# Antibody Fv variants against a Bacillus late competence development ComFB family protein

Target sequence: MLVNAKEAVMEELFNQYIDQLNMSCLCSRCKEDVLALALNAVKPKYVTDKSKLAYIKAELVDKQKNTSMLVTLAEAARRVNENPHCEQHKKGRG

Starting Fv (heavy and light chains, each numbered sequentially): VH: QVQLQESGGGLVNLGGSMTLSCVASGFKFSSSIMSWVRQTPEKTLELVAAIETKSEYSYYPDTLKGRVTISRDNAKKTLYLQMSSLNFEDTALYYCAREDFSPSSMAYWGQGTTVTVSS VL: DIELTQSPPSLPVSLGDQVSISCRSSQSLLYLRGKNFLHWYLQKPGQSPKLVIYKASNRASGVPDRFSGSGSGTDFTLKISRVAAEDLGLYFCSQNFDILPTFGSGTKLEIK

Folding the sequences together gives this model.
């Protein structure tokens, strides 16, 4: 089966560093918006072998190699904050 | 391993107040959206409150807004729920729950602490 | 709020039966990348809820393959192909498409 290894890695980094991204809204949709922008800003890494996915994930989440993906996540978070598709954070107040 | 331990439940008088606590361990508490969910005697699950990672935003059902406050202390890895003006409908088992981005659900729940409102 | 209508409320079974539980949402839970923000939980007697299926069709860690989830948008199904004693209890669907999650009313899976 064909998978983009960057999806799993980006999701893991997002979860690990989400408290440093300064997102205004943390609903499922705003998180997906950030992830979509971040994934669209990086080259995909497609694989067809499930065992290779584990190797690729291990290499890409290494701190020395994941800095550009973390910058991409931070930029995506800023863009979503500026132009949110959702107003979920306003519902909690009301 | 992820652990969530609620405390602070018990018997409380109608119209009274109380504070529940949930101590967390085995994960990066500061990166987790945390919630209080209660289960009524009829076994219905209801969200009571949710709080984002930095305490900047908290969320409440309209029916509870004004008398319930969720807060967190990331240094102590502790989640709190303050409730006031308690009524009989607040009698329930109160769970602390952690939402992760993956699997994008409340995968981790504590054992709960029971609140019983009496006259 | 997003309402989840769960049926049936009670499901008496014999061990080894195949069963299905339905959950219908008042609005679509489908979002980007084909993700449905609908989840299934099992609460065994005296225990807290445990995640069984997440995002409609993904088995949580340690969940046997006799559990499967299906559906998209507004209609979702949990299927158990060979009910074991350890599968008995109270099943809930839940959505977190909104910041304030909601839960179905529950389906009690019990021996006839």
């Amino acid at each position: 089966m064909l998978v983009n290894a960057k999806e799993a890695v980006m999701e893991e980094l997002f979860n690990q560093y989400i408290d440093q991204l300064n997102m205004s809204c943390l609903c499922s949709r705003c998180k997906e918006d950030v992830l979509a922008l971040a994934l669209n800003a990086v080259k995909p890494k497609y694989v067809t072998d499930k065992s290779k996915l584990a190797y690729i994930k291990a290499e890409l989440v290494d701190k020395q190699k994941n800095t550009s993906m973390l910058v991409t996540l931070a930029e995506a978070a800023r863009r979503v904050n500026e132009n949110p598709h959702c107003e979920q954070h306003k519902k909690g107040r009301g | 391993q992820v652990q969530l331990q609620e405390s602070g439940g018990g018997l409380v008088n109608l119209g009274g107040s109380m504070t529940l606590s949930c101590v967390a361990s085995g994960f990066k508490f500061s990166s987790s959206i945390m919630s209080w969910v209660r289960q009524t005697p009829e076994k219905t699950l209801e969200l009571v409150a949710a709080i984002e990672t930095k305490s900047e935003y908290s969320y409440y059902p309209d029916t509870l807004k004004g008398r319930v406050t969720i807060s967190r202390d990331n240094a102590k890895k502790t989640l709190y729920l303050q409730m006031s003006s308690l009524n009989f409908e607040d009698t329930a088992l109160y769970y602390c729950a952690r939402e992760d981005f993956s699997p994008s659900s409340m995968a981790y729940w504590g054992q709960g602490t029971t609140v019983t409102v009496s006259s | 709020d997003i309402e989840l209508t769960q049926s049936p409320p009670s499901l008496p079974v014999s061990l080894g039966d195949q069963v299905s539980i339905s959950c219908r949402s008042s609005q679509s839970l489908l979002y980007l990348r084909g993700k449905n923000f609908l989840h299934w939980y099992l609460q065994k007697p005296g225990q807290s809820p445990k995640l069984v299926i997440y995002k409609a069709s993904n088995r949580a860690s340690g969940v046997p393959d006799r559990f499967s989830g299906s559906g998209s948008g507004t209609d979702f199904t949990l299927k158990i192909s060979r009910v074991a004693a350890e599968d008995l209890g109270l099943y809930f669907c839940s959505q977190n498409f909104d910041i304030l999650p909601t839960f179905g009313s529950g389906t009690k899976l019990e021996i006839k």

All structures and binding changes described here were computed by a predictive model rather than measured.

## Step 1

Heavy-chain E99->Q/F101->L/light-chain F37->L was strongly disfavored by the calculation. E99 had formed a salt bridge with target K31, F101 had lain against target E11, F14, N15, K31 and L35, and F37 against target S28 and E32. The variant could not be placed reliably, so the effects of losing a charge and two aromatic rings were inseparable.

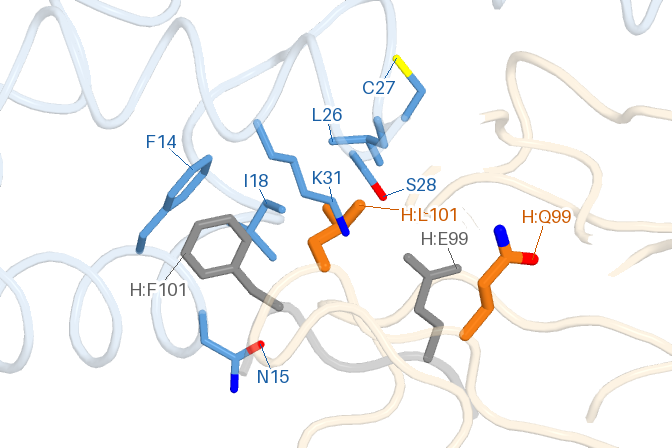
Heavy-chain E99->Q/F101->L overlaid on the earlier pose near target F14, N15 and K31, with old side chains gray, new ones orange and target residues blue. Only one of the repeated predictions is pictured each time, with dashes for its possible hydrogen bonds; the text goes by what most predictions agree on, which may be fewer bonds.

## Step 2

Light-chain D98->S/I99->Y was predicted to diminish binding. In CDR-L3, serine only grazed target R29, where aspartate had made a salt bridge. Tyrosine rested on target E87 and Q88, without isoleucine's contact with C27 or its backbone hydrogen bond to Q88. The lost charge pair was a plausible cause.

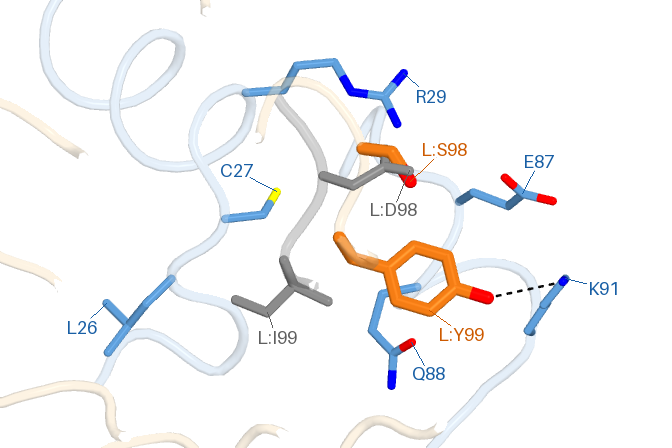
Light-chain D98->S/I99->Y near target C27, R29, E87 and Q88.

## Step 3

The calculation favored heavy-chain E52->Q/Y57->K, which became the parent sequence. In CDR-H2, glutamine kept glutamate's contact with target L26, reached C25 and hydrogen-bonded to the L26 backbone. Lysine gave up most of tyrosine's contacts with target S24, H89 and R93. An amide can donate a hydrogen bond where a carboxylate cannot, which may have contributed.

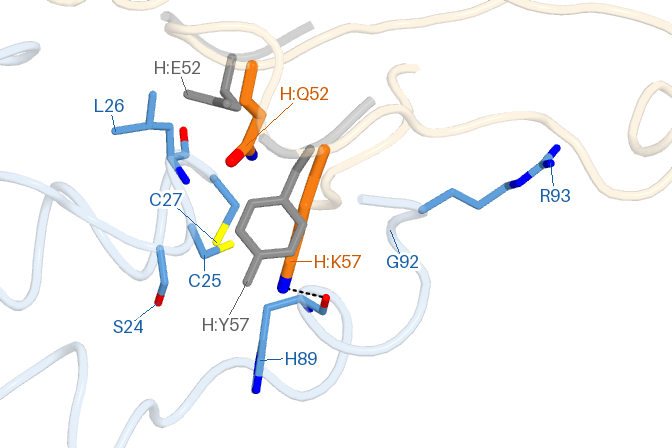
Heavy-chain E52->Q/Y57->K near target S24, C25, L26, H89 and R93.

## Step 4

Heavy-chain Q52->G/K57->Y was disfavored by the calculation. Glycine lost glutamine's hydrogen bond and scarcely reached target L26. The restored tyrosine covered target S24, C25 and L26 and bonded to the L26 backbone itself, but this apparently did not compensate.

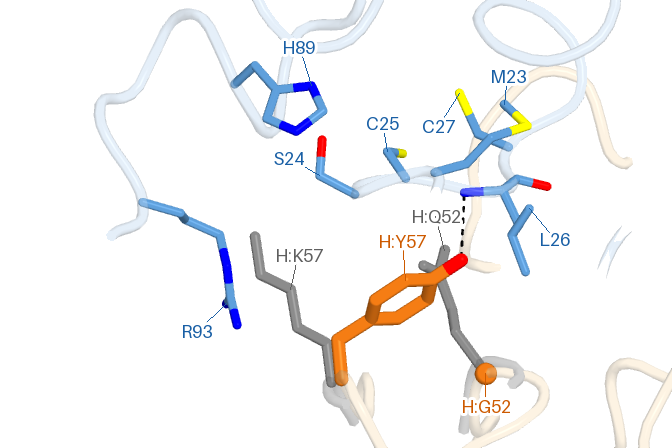
Heavy-chain Q52->G/K57->Y near target S24, C25 and L26.

## Step 5

Heavy-chain S105->A/light-chain F97->L was predicted to boost binding and was carried forward. Neither residue at position 105 touched the target consistently, and leucine lay against target R29 as phenylalanine had. Light-chain L32 gained contact with target E32, while light-chain N96 lost a hydrogen bond to target S28. These small shifts did not clearly explain the gain.

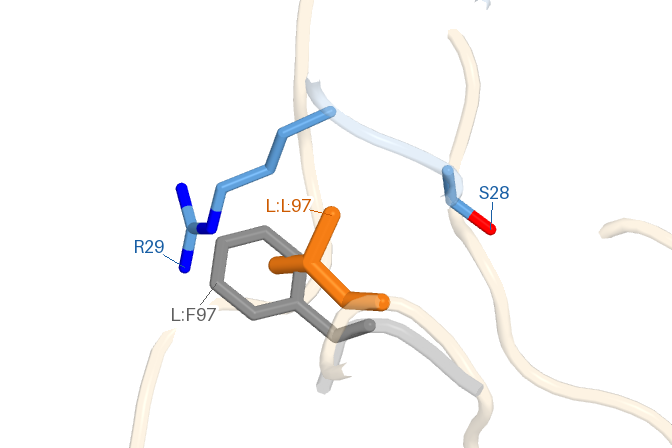
Light-chain F97->L near target S28 and R29.

## Step 6

Heavy-chain I33->V/S55->E/light-chain I99->M left predicted binding about the same, and the parent sequence was retained. Valine and methionine preserved the isoleucines' hydrophobic contacts with target L26 and C27, respectively. S55 had only brushed target S24, and glutamate found no stable partner.

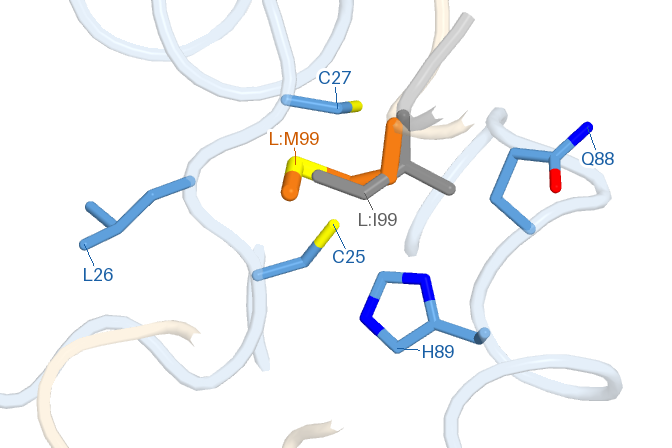
Light-chain I99->M near target L26 and C27.

## Step 7

The calculation strongly disfavored heavy-chain Y59->F/light-chain F37->L/L97->V, and no reliable pose emerged. Y59 had been marginal, near target G92, whereas F37 had covered target S28 and E32, and L97 had met target R29. F37->L also featured in step 1, suggesting that the ring mattered, though it was never changed alone.

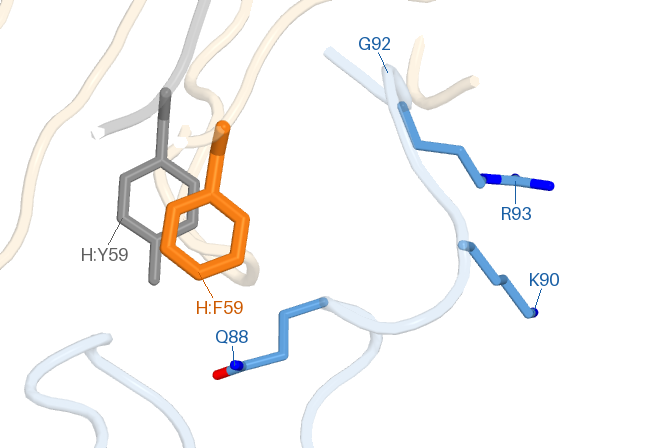
Heavy-chain Y59->F near target G92 and R93.

## Step 8

For heavy-chain S31->T/F101->A/light-chain I99->V, the calculation was essentially neutral, and the parent sequence stood. Threonine stayed against target D19, and valine touched target Q88 instead of C27. Alanine kept only target N15 from phenylalanine's broad patch, so that large CDR-H3 ring appeared less important than its contacts implied.

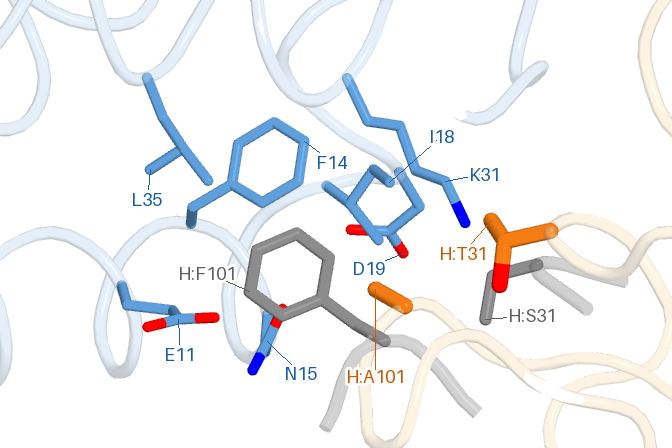
Heavy-chain S31->T/F101->A near target F14, N15, D19 and K31.

## Step 9

Heavy-chain Y59->W/light-chain Y31->H/L97->H was predicted to diminish binding sharply, leaving the pose uncertain. In CDR-L1, Y31 had stacked against target R29, E32 and D33 and hydrogen-bonded to D33. The shorter histidine may not have reproduced this, although the added bulk at 59 or the polar ring at 97 could also have been responsible.

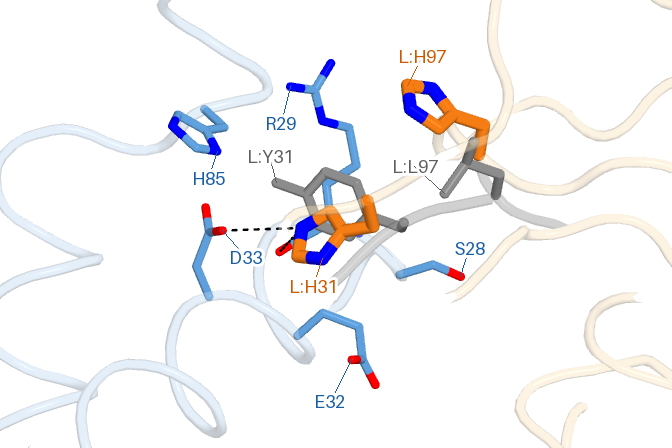
Light-chain Y31->H/L97->H near target R29, E32 and D33.

## Step 10

Heavy-chain D100->Y/light-chain Y31->K was heavily disfavored by the calculation and yielded no dependable pose. D100 had made no lasting target contact, which cast suspicion on the loss of Y31. Lysine might have complemented target E32 and D33, but it lacked a flat ring and could have been repelled by target R29.

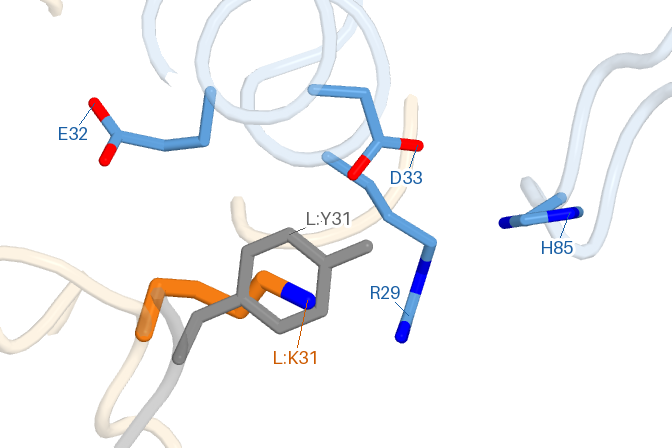
Light-chain Y31->K near target R29, E32 and D33.

## Step 11

A drop in binding was predicted for heavy-chain Q52->G/S58->A/light-chain I99->E. Glycine again gave up the hydrogen bond to target L26, and alanine lost serine's faint contacts with the target's C-terminus. Glutamate exchanged contact with target C27 for C25 and a salt bridge to K90. As in step 4, removing glutamine was a likely cost.

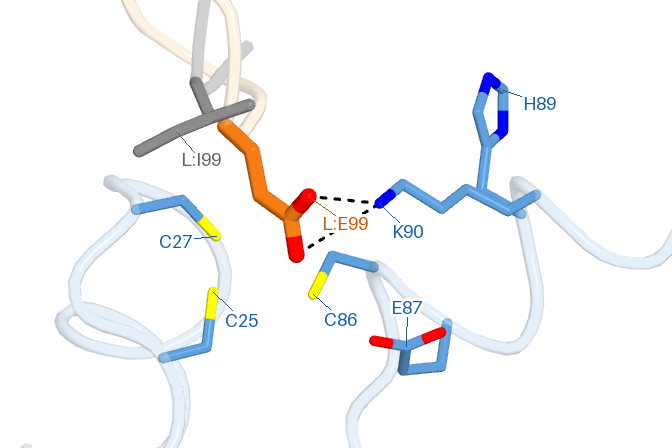
Light-chain I99->E near target C25, C27 and K90.

## Step 12

Light-chain D98->N/I99->E was disfavored by the calculation. Asparagine reduced the salt bridge with target R29 to a hydrogen bond, while glutamate left target C27 and paired with K90. Together with step 2, this suggested that position 98 benefited from a negative charge.

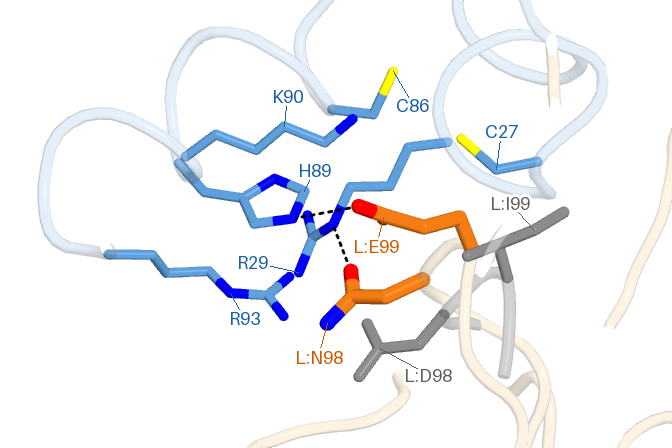
Light-chain D98->N/I99->E near target C27, R29 and K90.

## Step 13

Heavy-chain S31->R/light-chain R33->Y/L97->N was predicted to diminish binding greatly, and the pose shifted. The new arginine formed a salt bridge with target D19, and asparagine made a backbone hydrogen bond to target R29. Tyrosine, however, lay on target D33 and A36, abandoning R33's salt bridges to target E7, E11 and E32. Leaving that acidic cluster without its arginine probably outweighed the additions.

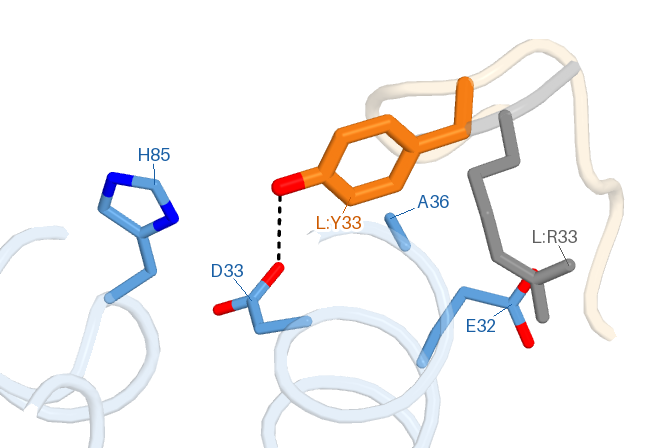
Light-chain R33->Y near target E32, D33 and A36, with the old binder overlaid on the new pose.

## Step 14

The calculation favored heavy-chain P103->I/light-chain I99->E/L100->P, which became the parent sequence. None of the new residues contacted the target steadily, and I99's contact with target C27 was lost. Heavy-chain F101 left target E11, gaining I18 and a backbone hydrogen bond to target K31, and heavy-chain S31 bonded to target D19. Because proline restricts the backbone, removing one and adding another may have reshaped the CDR3 loops.

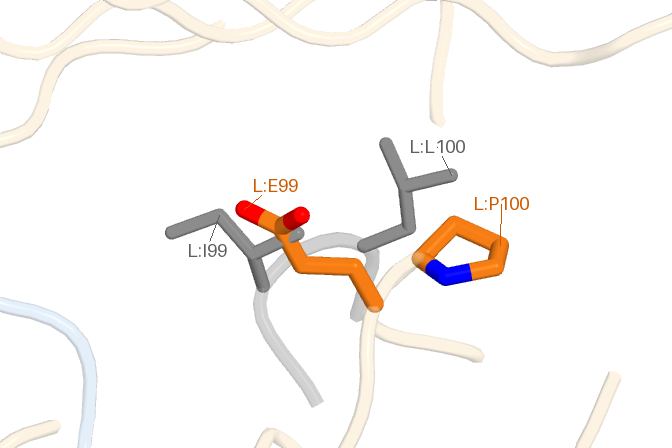
Light-chain I99->E/L100->P, with the old binder overlaid on the new pose and no target residue close enough to draw.

## Step 15

A large loss of binding was predicted for heavy-chain S102->P/light-chain R33->N. Asparagine retained only a hydrogen bond to target E32 in place of arginine's salt bridges. Proline met target E11, whereas serine had skimmed N15. The pose moved, and heavy-chain F101 and S104 lost their bonds to target K31. Light-chain K35 and K55 paired with target E32 but apparently could not replace R33.

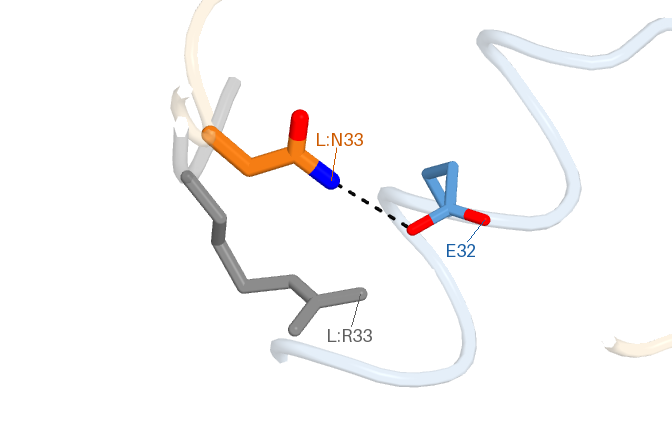
Light-chain R33->N near target E32, with the old binder overlaid on the new pose.

## Step 16

Heavy-chain F101->L/light-chain Y31->A was disfavored by the calculation. Leucine kept target N15 and I18 but lost F14 and K31. Alanine touched only target E32, without tyrosine's contacts to R29 and D33. Since alanine at 101 had been tolerated in step 8, albeit in an earlier parent sequence, removing Y31 was the likelier cause.

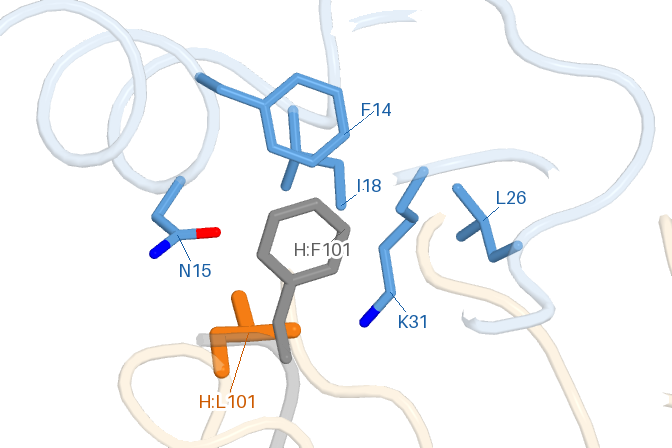
Heavy-chain F101->L near target F14, N15, I18 and K31.

## Final design and target preferences

The best design came from step 14 and carried heavy-chain E52->Q/Y57->K/P103->I/S105->A/light-chain F97->L/I99->E/L100->P. Its interface was modelled confidently, and it was strongly favored over the starting Fv.

Final sequence: VH: QVQLQESGGGLVNLGGSMTLSCVASGFKFSSSIMSWVRQTPEKTLELVAAIQTKSEKSYYPDTLKGRVTISRDNAKKTLYLQMSSLNFEDTALYYCAREDFSISAMAYWGQGTTVTVSS VL: DIELTQSPPSLPVSLGDQVSISCRSSQSLLYLRGKNFLHWYLQKPGQSPKLVIYKASNRASGVPDRFSGSGSGTDFTLKISRVAAEDLGLYFCSQNLDEPPTFGSGTKLEIK

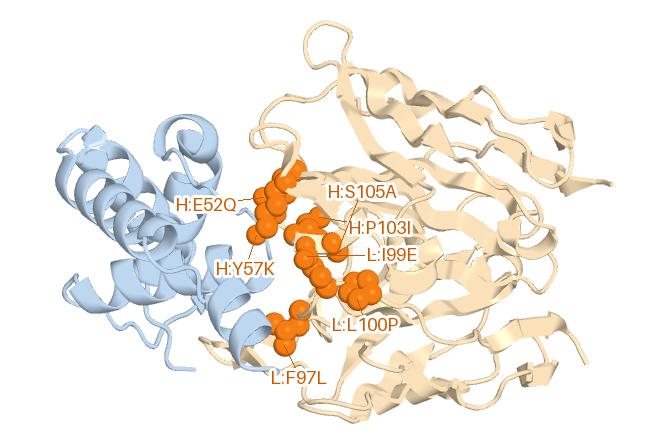
The final complex, with the target pale blue, the binder pale orange and side chains differing from the start shown as orange spheres.

Although no change was tested alone, the predictions favored complementary charges against the target's helices: light-chain R33 for E7, E11 and E32, and light-chain D98 for R29. They also favored aromatic rings at light-chain Y31, over target R29, E32 and D33, and light-chain F37, over target S28 and E32. At the target's C25–L26 loop, they favored a hydrogen-bond donor at heavy-chain 52, with isoleucine or valine at heavy-chain 33.

The evidence was thinner for heavy-chain E99, paired with target K31, and for light-chain 97, where leucine or phenylalanine suited target R29. Heavy-chain F101 and light-chain position 99 appeared more permissive.

The calculations argued against neutralizing light-chain R33 or D98, replacing light-chain Y31 or F37, and shortening heavy-chain Q52 to glycine. New salt bridges to target D19 or K90 did not rescue variants that lost these anchors.